A binder for the bacterial small ribosomal subunit protein uS17 faced a surface of mixed chemistry. Nonpolar side chains lay among charged ones, mostly basic, on a set of strands and their adjoining loops. Covering such a site displaces water from both kinds of group, which favors nonpolar contact but is costly for any polar group left without a partner.

Target sequence: MAEAEKLVRTLTGKVVSDKMDKSVVVLIERRVKHPVYGKYVSKSTKIKAHDENNECNQGDTVTIAESRPLSKTKSWTLVKIEERATRI

The starting design, a helical minibinder of 89 residues: SEEKVEDVKSTLAGYLIIILQNEDYEEHREDYKEWMRELVEDSGIPPERMIKIINEFTREQREELSEDEREKLKFLKNLQIEVVKEFMQ

The predicted pose of the binder on its target:
Amino acid sequence: MAEAEKLVRTLTGKVVSDKMDKSVVVLIERRVKHPVYGKYVSKSTKIKAHDENNECNQGDTVTIAESRPLSKTKSWTLVKIEERATRI
Amino acid sequence: SEEKVEDVKSTLAGYLIIILQNEDYEEHREDYKEWMRELVEDSGIPPERMIKIINEFTREQREELSEDEREKLKFLKNLQIEVVKEFMQ
């Protein structure tokens, strides 16, 4: 069966800031193998994304996608909330 | 404009993260090229300036990356420059 193996332009991460109107900062973590010891270490990058309806709360796990055209909103926009934050 | 430059760099940052997360990134070369073609077309930025943006972005990111990650960054940079040069012909 031929299936869509096409790589998607989405990122999944945790909301670390929702203080701005219609904007969130999403932390994207990745694991990197240490070149000498072979152990994996965590590295992270923050991406600002558009949240049109202010749906996200800090701690939520979300998926964001590339936004087009570039001139209208952030370069990335909220697509789905994968998991709501666990109560502290 | 400076706003478009920042938007382009944010898009490039996301592409880099996707590559950094993918051990088989070289197998998706054609997907990454298509993404870059779309970015060049959507941005409206002249190819010569886009090359400068890519070089600046690469320099900024290199400082933040491990040696193994820098290899993936080099792959992405070379691919992006290749695509931009298509628009110069």
């Amino acid at each position: 069966m031929a299936e869509a193996e096409k790589l998607v332009r989405t990122l999944t991460g945790k909301v670390v800031s929702d203080k701005m109107d219609k904007s969130v900062v999403v932390l994207i973590e990745r694991r990197v193998k240490h070149p000498v010891y072979g152990k994996y270490v965590s590295k992270s990058t923050k991406i600002k994304a558009h949240d049109e309806n202010n749906e996200c709360n800090q701690g939520d796990t979300v998926t964001i996608a590339e936004s087009r055209p570039l001139s209208k909103t952030k370069s990335w926009t909220l697509v789905k909330i994968e998991e709501r934050a666990t109560r502290i | 404009s400076e706003e478009k430059v920042e938007d382009v760099k944010s898009t490039l940052a996301g592409y880099l993260i996707i590559i950094l997360q993918n051990e088989d990134y070289e197998e998706h070369r054609e997907d990454y090229k298509e993404w870059m073609r779309e970015l060049v077309e959507d941005s409206g930025i002249p190819p010569e300036r886009m090359i400068k943006i890519i070089n600046e972005f690469t320099r900024e990111q290199r400082e933040e990356l491990s040696e193994d990650e820098r290899e993936k960054l080099k792959f992405l940079k070379n691919l992006q420059i290749e695509v931009v040069k298509e628009f110069m012909q």

All structures and binding effects described here were computed, not measured. Each variant was compared with its parent sequence, the best design up to that point. Changes were always in the binder, and the contact partners named belong to the target.

## Variant 1

Leu20Ile, Glu38Val and Leu39Gln were combined. In helix 1, Leu20 lay against target Arg30. In helix 2, Glu38 formed a salt bridge with Arg9 and a backbone hydrogen bond to Arg68, while Leu39 touched Leu70.

This form was predicted to grip the target far less tightly. Ile20 still met Arg30, but Val38 and Gln39 had no steady partners, and binder Ile17 lost target Ile47. The loss of helix 2 contacts probably outweighed a new hydrogen bond from binder Ser10 to target Trp76.

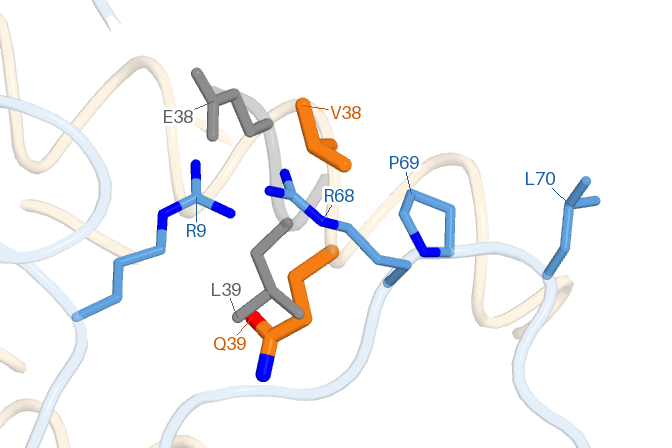
Glu38Val and Leu39Gln near target Arg9, Arg68 and Leu70, with old side chains gray, new ones orange and target residues blue. Only one of the repeated predictions is pictured each time, with dashes for its possible hydrogen bonds; the text counts only contacts that most of the models share.

## Variant 2

The changes were Thr11Arg, His28Tyr and Asp42Ala. Thr11 in helix 1 touched target Glu66. In helix 2, His28 touched Leu7, and Asp42 paired with Arg68, met Pro69 and hydrogen-bonded to the Leu70 backbone.

Modelled with the target, the variant seemed about equal to its parent and was not kept. Arg11 formed a salt bridge with Glu66 and reached Ser67, Leu70 and Ser75. Tyr28 lost Leu7, and Ala42 only rested on Leu70, so gains and losses may have cancelled.

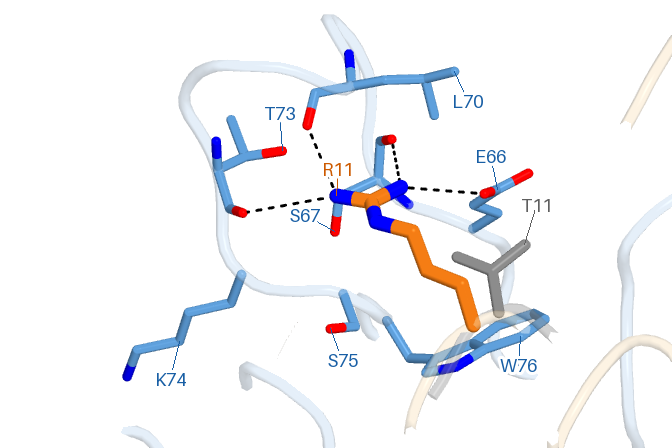
Thr11Arg with target Glu66, Ser67, Leu70 and Ser75.

## Variant 3

Ala13Leu and Ile18Val in helix 1 accompanied Glu38Asp. Ala13 grazed target Ile47, Ile18 lay against Arg9 and Leu11, and Glu38 engaged Arg9 and Arg68.

Carrying these changes, the binder had much the same predicted strength, and the parent sequence stayed. Leu13 reached Thr45, Val18 kept only Leu11, and Asp38 preserved the Arg9 salt bridge, suggesting that a shorter acid could serve.

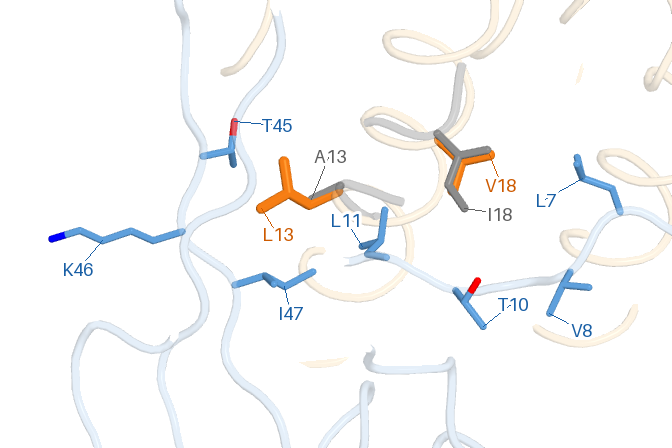
Ile18Val and Ala13Leu with target Leu11, Thr45 and Ile47.

## Variant 4

Trp35Glu, Glu38Trp and Ser66Met came together. Trp35 in helix 2 covered target Leu7, Val8 and Arg9, Glu38 paired with Arg9, and Ser66, in a binder loop, skimmed Val32.

The variant was predicted to bind far less strongly. It could not be placed reliably on the target, so its contacts were unknown. Removing both the ring and the acid from their original positions beside Arg9 was a plausible cause.

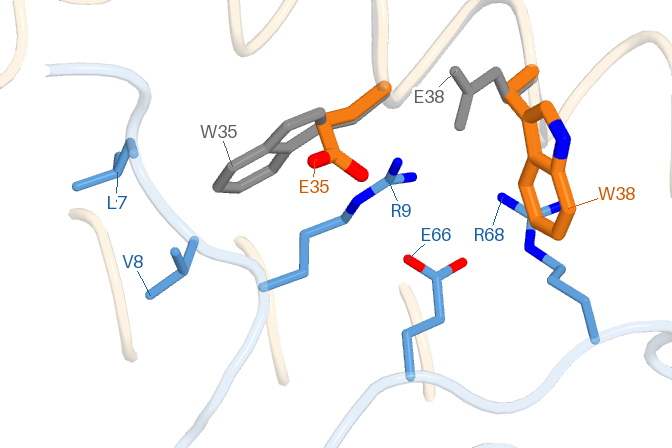
Trp35Glu and Glu38Trp, overlaid on the parent pose, with target Leu7, Val8, Arg9 and Arg68.

## Variant 5

Trp35Gln, Glu38Gln and Ser66Asp altered the same positions, which faced the target's Leu7 to Arg9 loop, Arg68 and Val32.

The computed result was a large setback, again without a dependable binding geometry. Glutamine can form hydrogen bonds, but it offers neither a broad aromatic face nor a negative charge, and the target loop may have needed either or both.

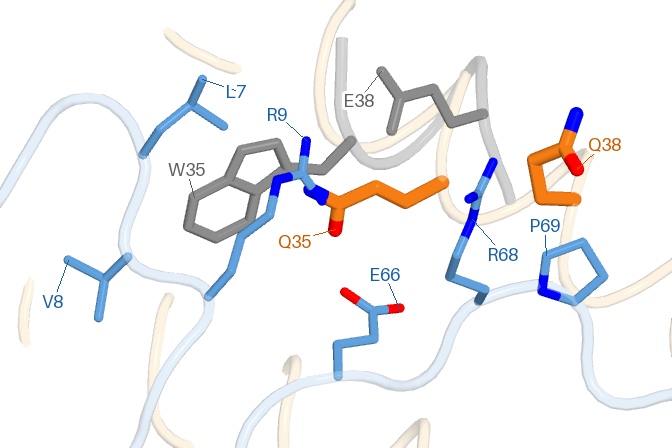
Trp35Gln and Glu38Gln with target Leu7, Val8, Arg9 and Arg68.

## Variant 6

This variant carried Gly14Phe, Ile18Trp and Tyr32Lys. Gly14 in helix 1 lightly met target Leu11, Ile47 and Trp76, Ile18 touched Arg9 and Leu11, and Tyr32 in helix 2 touched Leu7.

Its predicted grip was far looser, and its position on the target was uncertain. Two bulky rings may have kept helix 1 from seating, although the lost aromatic contact with Leu7 could also have mattered.

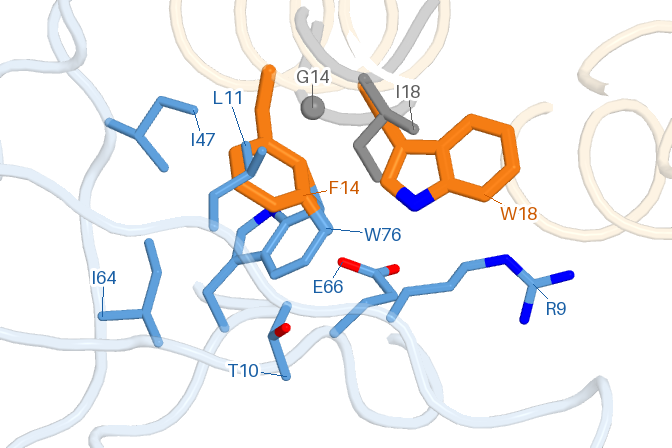
Gly14Phe and Ile18Trp with target Arg9, Leu11, Ile47 and Trp76.

## Variant 7

Ile18Val was joined by Leu39Ile and Asp68Ser. Ile18 contacted target Arg9 and Leu11, Leu39 contacted Leu70, and Asp68 in helix 4 had no lasting partner.

In the modelled complex, this seemed a weaker binder. Val18 only brushed the target, Ile39 lost Leu70, and Ser68 remained free. Poorer nonpolar packing was the likely reason, though Ile18Val had also appeared in a neutral variant.

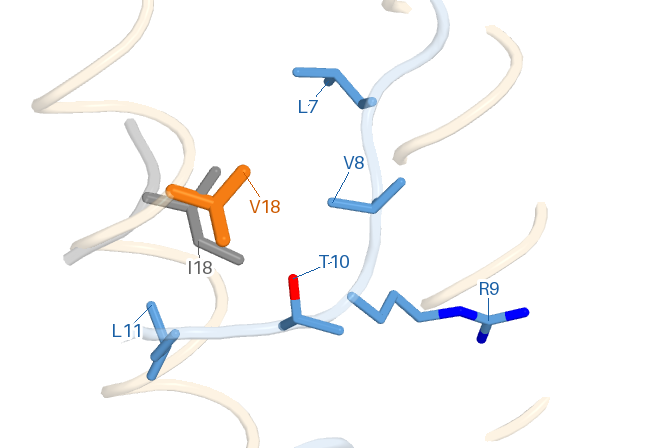
Ile18Val with target Leu7 through Leu11.

## Variant 8

Tyr15Gly, Asp42Ala and Glu64Asp were made together. Tyr15 in helix 1 lay against target Arg9 and Glu66, hydrogen-bonding to the latter. Asp42 engaged Arg68 through Leu70, and Glu64 in helix 3 grazed Lys43.

With these changes, the binder was expected to be far weaker than its parent, and no trustworthy arrangement emerged. Since Asp42Ala had been tolerated earlier, suspicion fell on Tyr15Gly, which removed a ring and put flexible glycine into a helix.

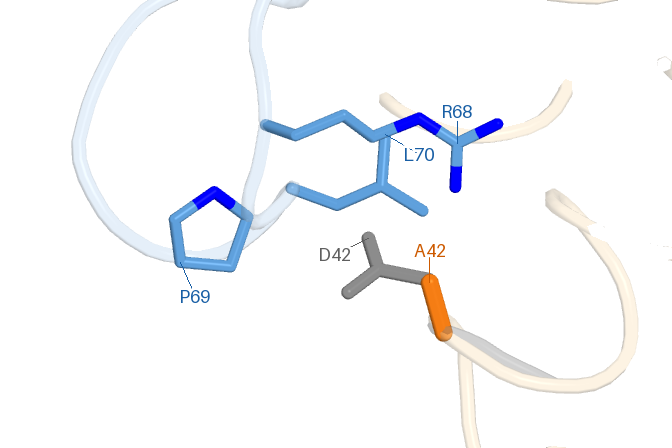
Asp42Ala, overlaid on the parent pose, with target Arg68, Pro69 and Leu70.

## Variant 9

The changes were Trp35Met, Asp42Leu and Ser66Glu. Trp35 spanned target Leu7 through Arg9, Asp42 met Arg68 through Leu70, and Ser66 just reached Val32.

The variant was computed to bind much less strongly. Met35 retained only Arg9, and Leu42 only Pro69. The binder's new Glu66 touched Val32 and Pro35 and paired with Lys43, but binder Glu38 now lay near the target's own Glu66. Reduced coverage and charge repulsion probably outweighed the gains.

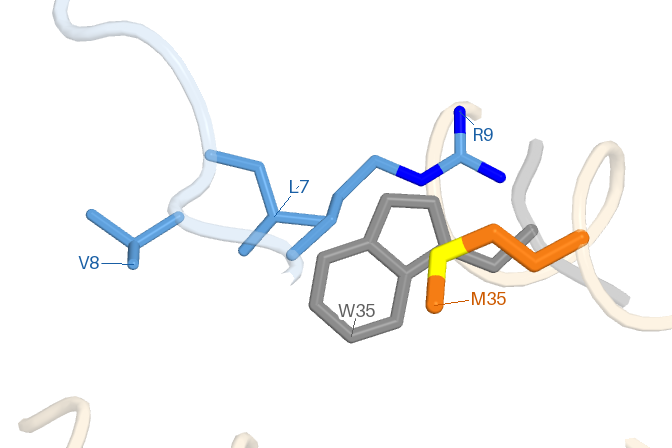
Trp35Met with target Leu7, Val8 and Arg9.

## Variant 10

Thr11Arg and Ala13Leu were combined with Asp31Ile. Thr11 touched target Glu66, Ala13 grazed Ile47, and Asp31 in helix 2 touched Leu7 and hydrogen-bonded to its backbone.

The predicted result was an improvement, and this became the parent sequence. Arg11 formed a salt bridge with Glu66 and lay along Leu70 and Ser75. Leu13 covered Thr45 and Ile47, while Ile31 kept Leu7 without the hydrogen bond. Charge pairing and added nonpolar surface plausibly helped, but no change could be credited alone, and the first two had each appeared in a neutral variant.

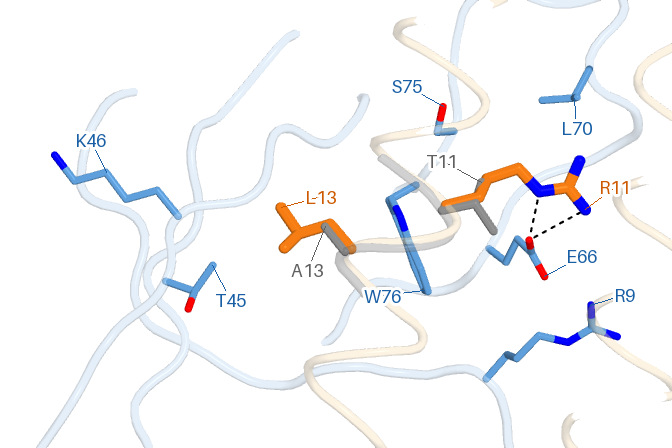
Thr11Arg and Ala13Leu with target Thr45, Glu66, Leu70 and Ser75.

## Variant 11

Asp7Arg, Trp35Glu and Leu65Gln followed. Asp7 in helix 1 made a backbone hydrogen bond to target Ser75, Trp35 covered the loop around Arg9, and Leu65, in a binder loop, skimmed Arg30 and Lys43.

This form was predicted to hold the target far less tightly. Arg7 reached Leu70 through Thr73, and Gln65 hydrogen-bonded to Arg30. However, Glu35 touched only Arg9, and binder Arg11, Leu13 and Tyr15 each lost a packing contact. The added contacts apparently could not make up for these losses and the missing tryptophan.

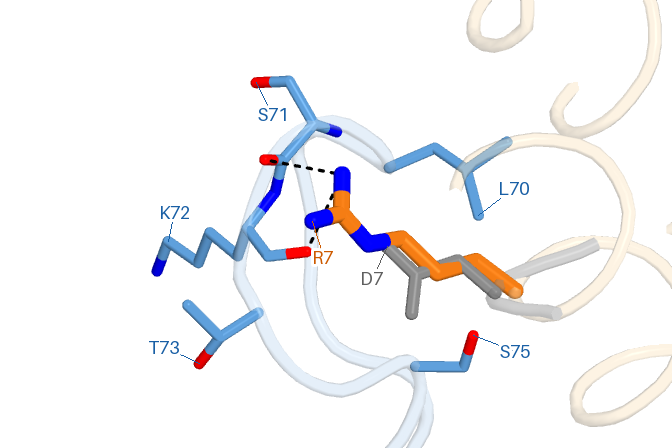
Asp7Arg with target Leu70 through Thr73 and Ser75.

## Variant 12

This variant carried Glu2Asp, Ser10Asn and Asp42Ala. In helix 1, Glu2 had no steady partner, and Ser10 made a backbone hydrogen bond to target Trp76. In this parent, Asp42 merely rested on Leu70.

Modelled in complex, it seemed a stronger binder and became the parent sequence. Asn10 kept the Trp76 bond and added hydrogen bonds to Ser75 and the Lys48 backbone. Ala42 still touched Leu70, and Asp2 stayed free. Binder Lys4 and Arg11 gained bonds to the target backbone at Ser71 and Lys72, respectively. This wider polar network was a likely source of the gain.

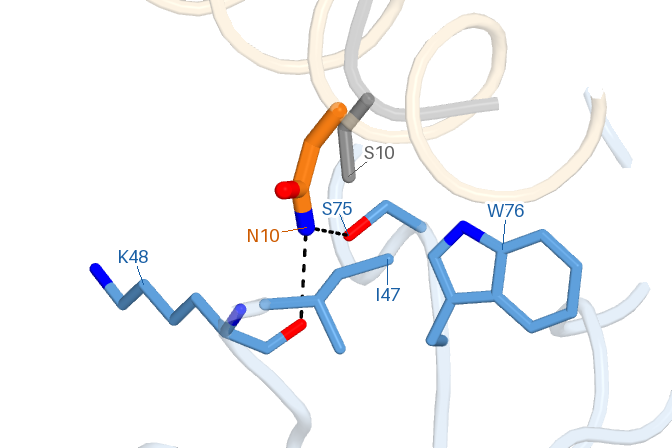
Ser10Asn with target Lys48, Ser75 and Trp76.

## Variant 13

Tyr15Arg, His28Tyr and Glu86Arg were introduced. Tyr15 now lay against target Glu66 and Trp76, hydrogen-bonding to Glu66. His28 touched Leu7, and Glu86 in helix 4 had no steady contact.

Carrying these changes, the binder was predicted to be weaker than its parent. Tyr28 kept Leu7, and Arg86 remained free. Arg15 paired with Glu66 but also approached target Arg9, so repulsion and lost ring packing may have cost more than the salt bridge returned.

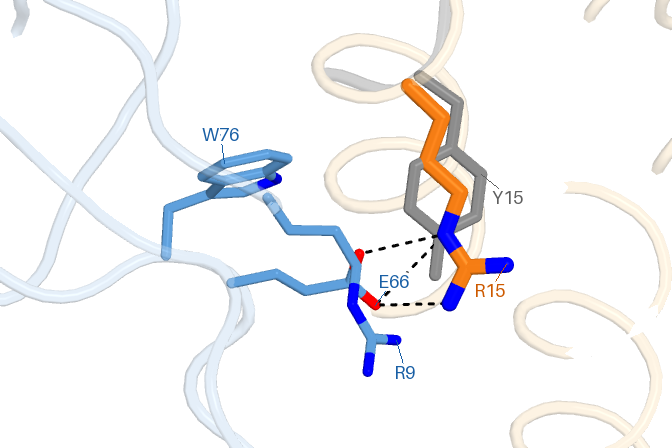
Tyr15Arg with target Arg9, Glu66 and Trp76.

## Variant 14

The changes were Leu13Phe, Tyr15Ile and Leu65Ile. Leu13 covered target Thr45 and Ile47, Tyr15 engaged Glu66 and Trp76, and Leu65 brushed Arg30 and Lys43.

The variant was expected to bind far less strongly. Phe13 kept both partners, but Ile15 and Ile65 had no steady ones, and binder Lys4 and Asp7 lost loop contacts. Isoleucine probably could not replace the reach and hydroxyl group of Tyr15.

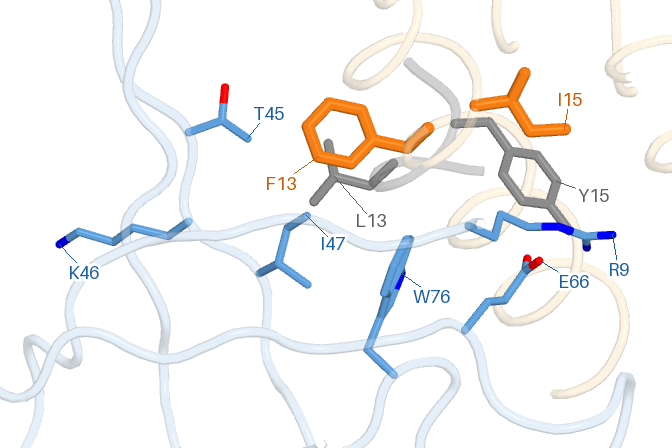
Leu13Phe and Tyr15Ile with target Thr45, Ile47, Glu66 and Trp76.

## Variant 15

Arg11Gln, Gly14Pro and Trp35Met came together. Arg11 paired with target Glu66 and bonded to the adjoining loop backbone. Gly14 grazed Leu11, Ile47 and Trp76, and Trp35 covered Leu7 and Arg9.

The prediction was a large setback, with no reliable placement of the binder. Each change offered a possible cause: glutamine removed a charge, proline tends to break helices, and methionine supplied less surface than tryptophan.

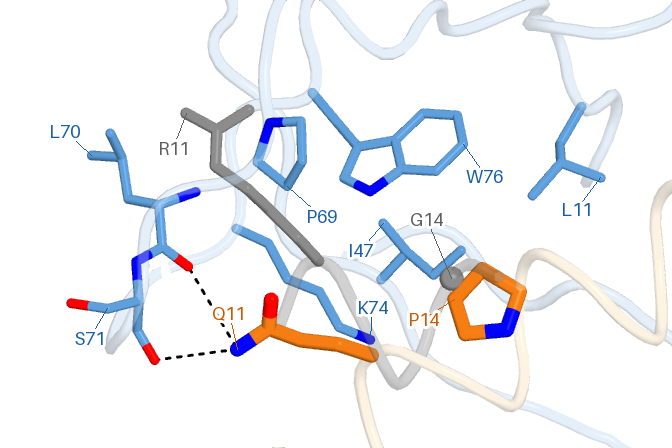
Arg11Gln and Gly14Pro with target Leu11, Ile47, Leu70 and Trp76.

## Variant 16

Asn10Phe and Arg11Asp accompanied Asp68Asn. Asn10 hydrogen-bonded to target Lys48, Ser75 and Trp76, Arg11 paired with Glu66, and Asp68 lightly met Lys33.

The computed grip of this form was far looser, and its contacts could not be assigned. Phenylalanine lacks asparagine's hydrogen-bonding amide, and Asp11 would presumably have faced the like charge of target Glu66.

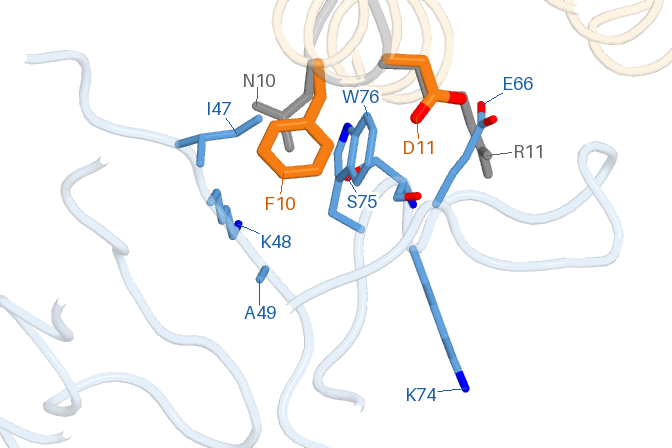
Arg11Asp and Asn10Phe, overlaid on the parent pose, with target Lys48, Glu66, Ser75 and Trp76.

## Variant 17

Trp35Tyr, Asp68Tyr and Glu69Trp were combined. Trp35 covered target Leu7 and Arg9, and Asp68 grazed Lys33. Glu69 in helix 4 formed salt bridges with Arg30 and Lys43 and touched Val32.

Modelled with the target, this seemed a far weaker binder. Tyr35 touched Arg9 and bonded to the Leu7 backbone. Tyr68 met Val32, His34 and Pro35, and Trp69 met Val32 and Val41. The new aromatic packing apparently did not compensate for the lost salt bridges and the smaller ring at position 35.

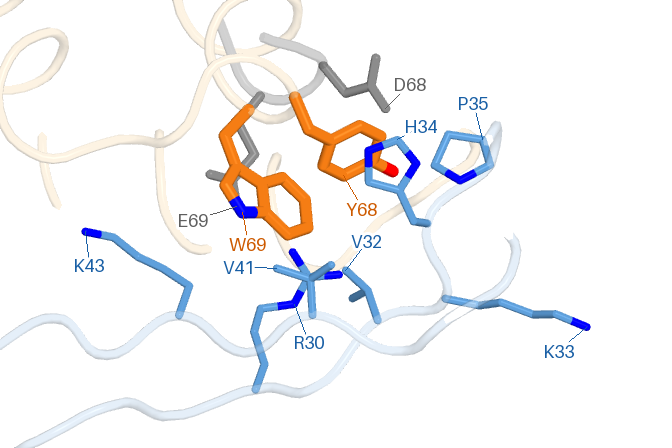
Glu69Trp and Asp68Tyr with target Arg30, Val32, His34, Val41 and Lys43.

## Variant 18

This variant carried Asn10Asp, Leu13Phe and Glu38Arg. Asn10 linked target Lys48, Ser75 and Trp76, Leu13 covered Thr45 and Ile47, and Glu38 paired with both Arg9 and Arg68.

So altered, the binder was predicted to be far weaker than its parent. Phe13 kept its partners, but Asp10 retained only the backbone bond to Trp76, and Arg38 put positive charge beside Arg9. Both the charge reversal and the loss of a side-chain hydrogen-bond donor probably contributed.

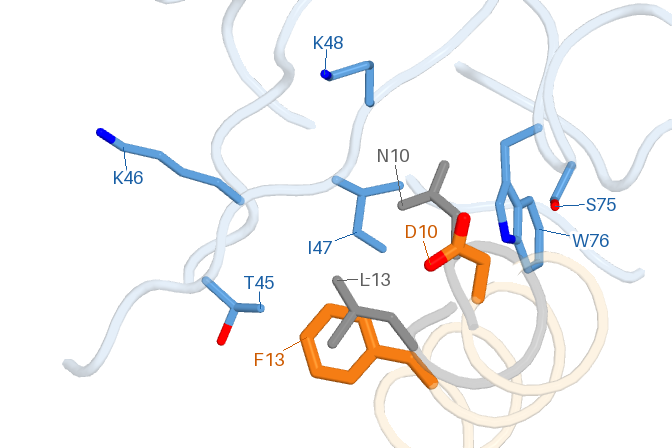
Asn10Asp and Leu13Phe with target Thr45, Ile47, Lys48, Ser75 and Trp76.

## Variant 19

The changes were Gln21Asp, His28Phe and Glu69Lys. Gln21 in helix 1 skimmed target Leu11 and Ile28 through Arg30, His28 touched Leu7, and Glu69 engaged Arg30, Val32 and Lys43.

The variant was computed to bind far less strongly. Asp21 only brushed Arg30, Phe28 kept Leu7, and Lys69 had no steady contact. Losing the acid opposite two basic target residues was the likeliest explanation.

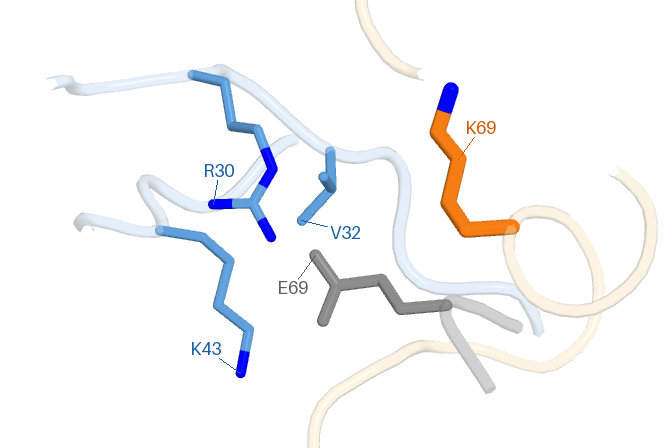
Glu69Lys with target Arg30, Val32 and Lys43.

## The resulting design

Variant 12 was the best overall and was predicted to bind far better than the starting design. It carried Thr11Arg, Ala13Leu and Asp31Ile from variant 10, together with Glu2Asp, Ser10Asn and Asp42Ala, and its interface was modelled with confidence.

Final sequence: SDEKVEDVKNRLLGYLIIILQNEDYEEHREIYKEWMRELVEASGIPPERMIKIINEFTREQREELSEDEREKLKFLKNLQIEVVKEFMQ

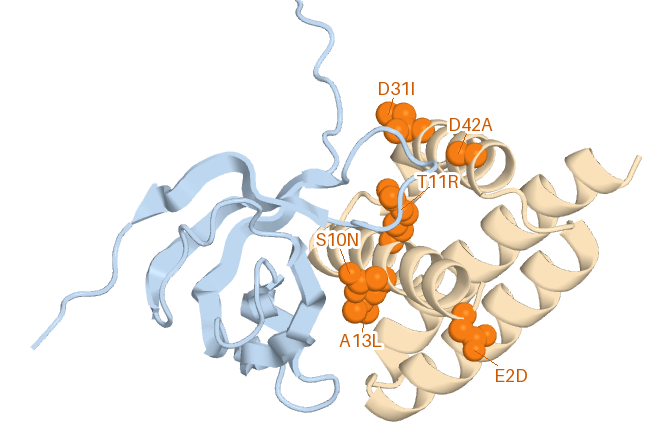
The final complex, with the target pale blue, the binder pale orange and side chains that differ from the start as orange spheres.

Because changes always came in groups, the preferences of single positions remained inferences. Along binder helix 1, the predictions favored a hydrogen-bonding amide at position 10, with arginine at 11 and tyrosine at 15 to engage target Glu66. Aliphatic side chains at 13, 17 and 18 covered the target strands around Leu11, Thr45 and Ile47, and glycine at 14 appeared to allow a close approach.

On helix 2, they favored tryptophan at 35 against target Leu7 and Arg9, since every variant that replaced it fared far worse. Binder residues 28, 31 and 32 also surrounded Leu7, alanine sufficed at 42, and both variants that replaced Leu39 fell behind. Acids were favored at binder position 38, facing target Arg9 and Arg68, and at 69 on helix 4, facing Arg30 and Lys43.

The predictions argued against bulk or proline at binder position 14, an acid at 10 or 11, and positive charge at 15, 38 or 69. They favored adding contacts only while the existing aromatic packing and charge pairs at positions 15, 35, 38 and 69 stayed largely intact.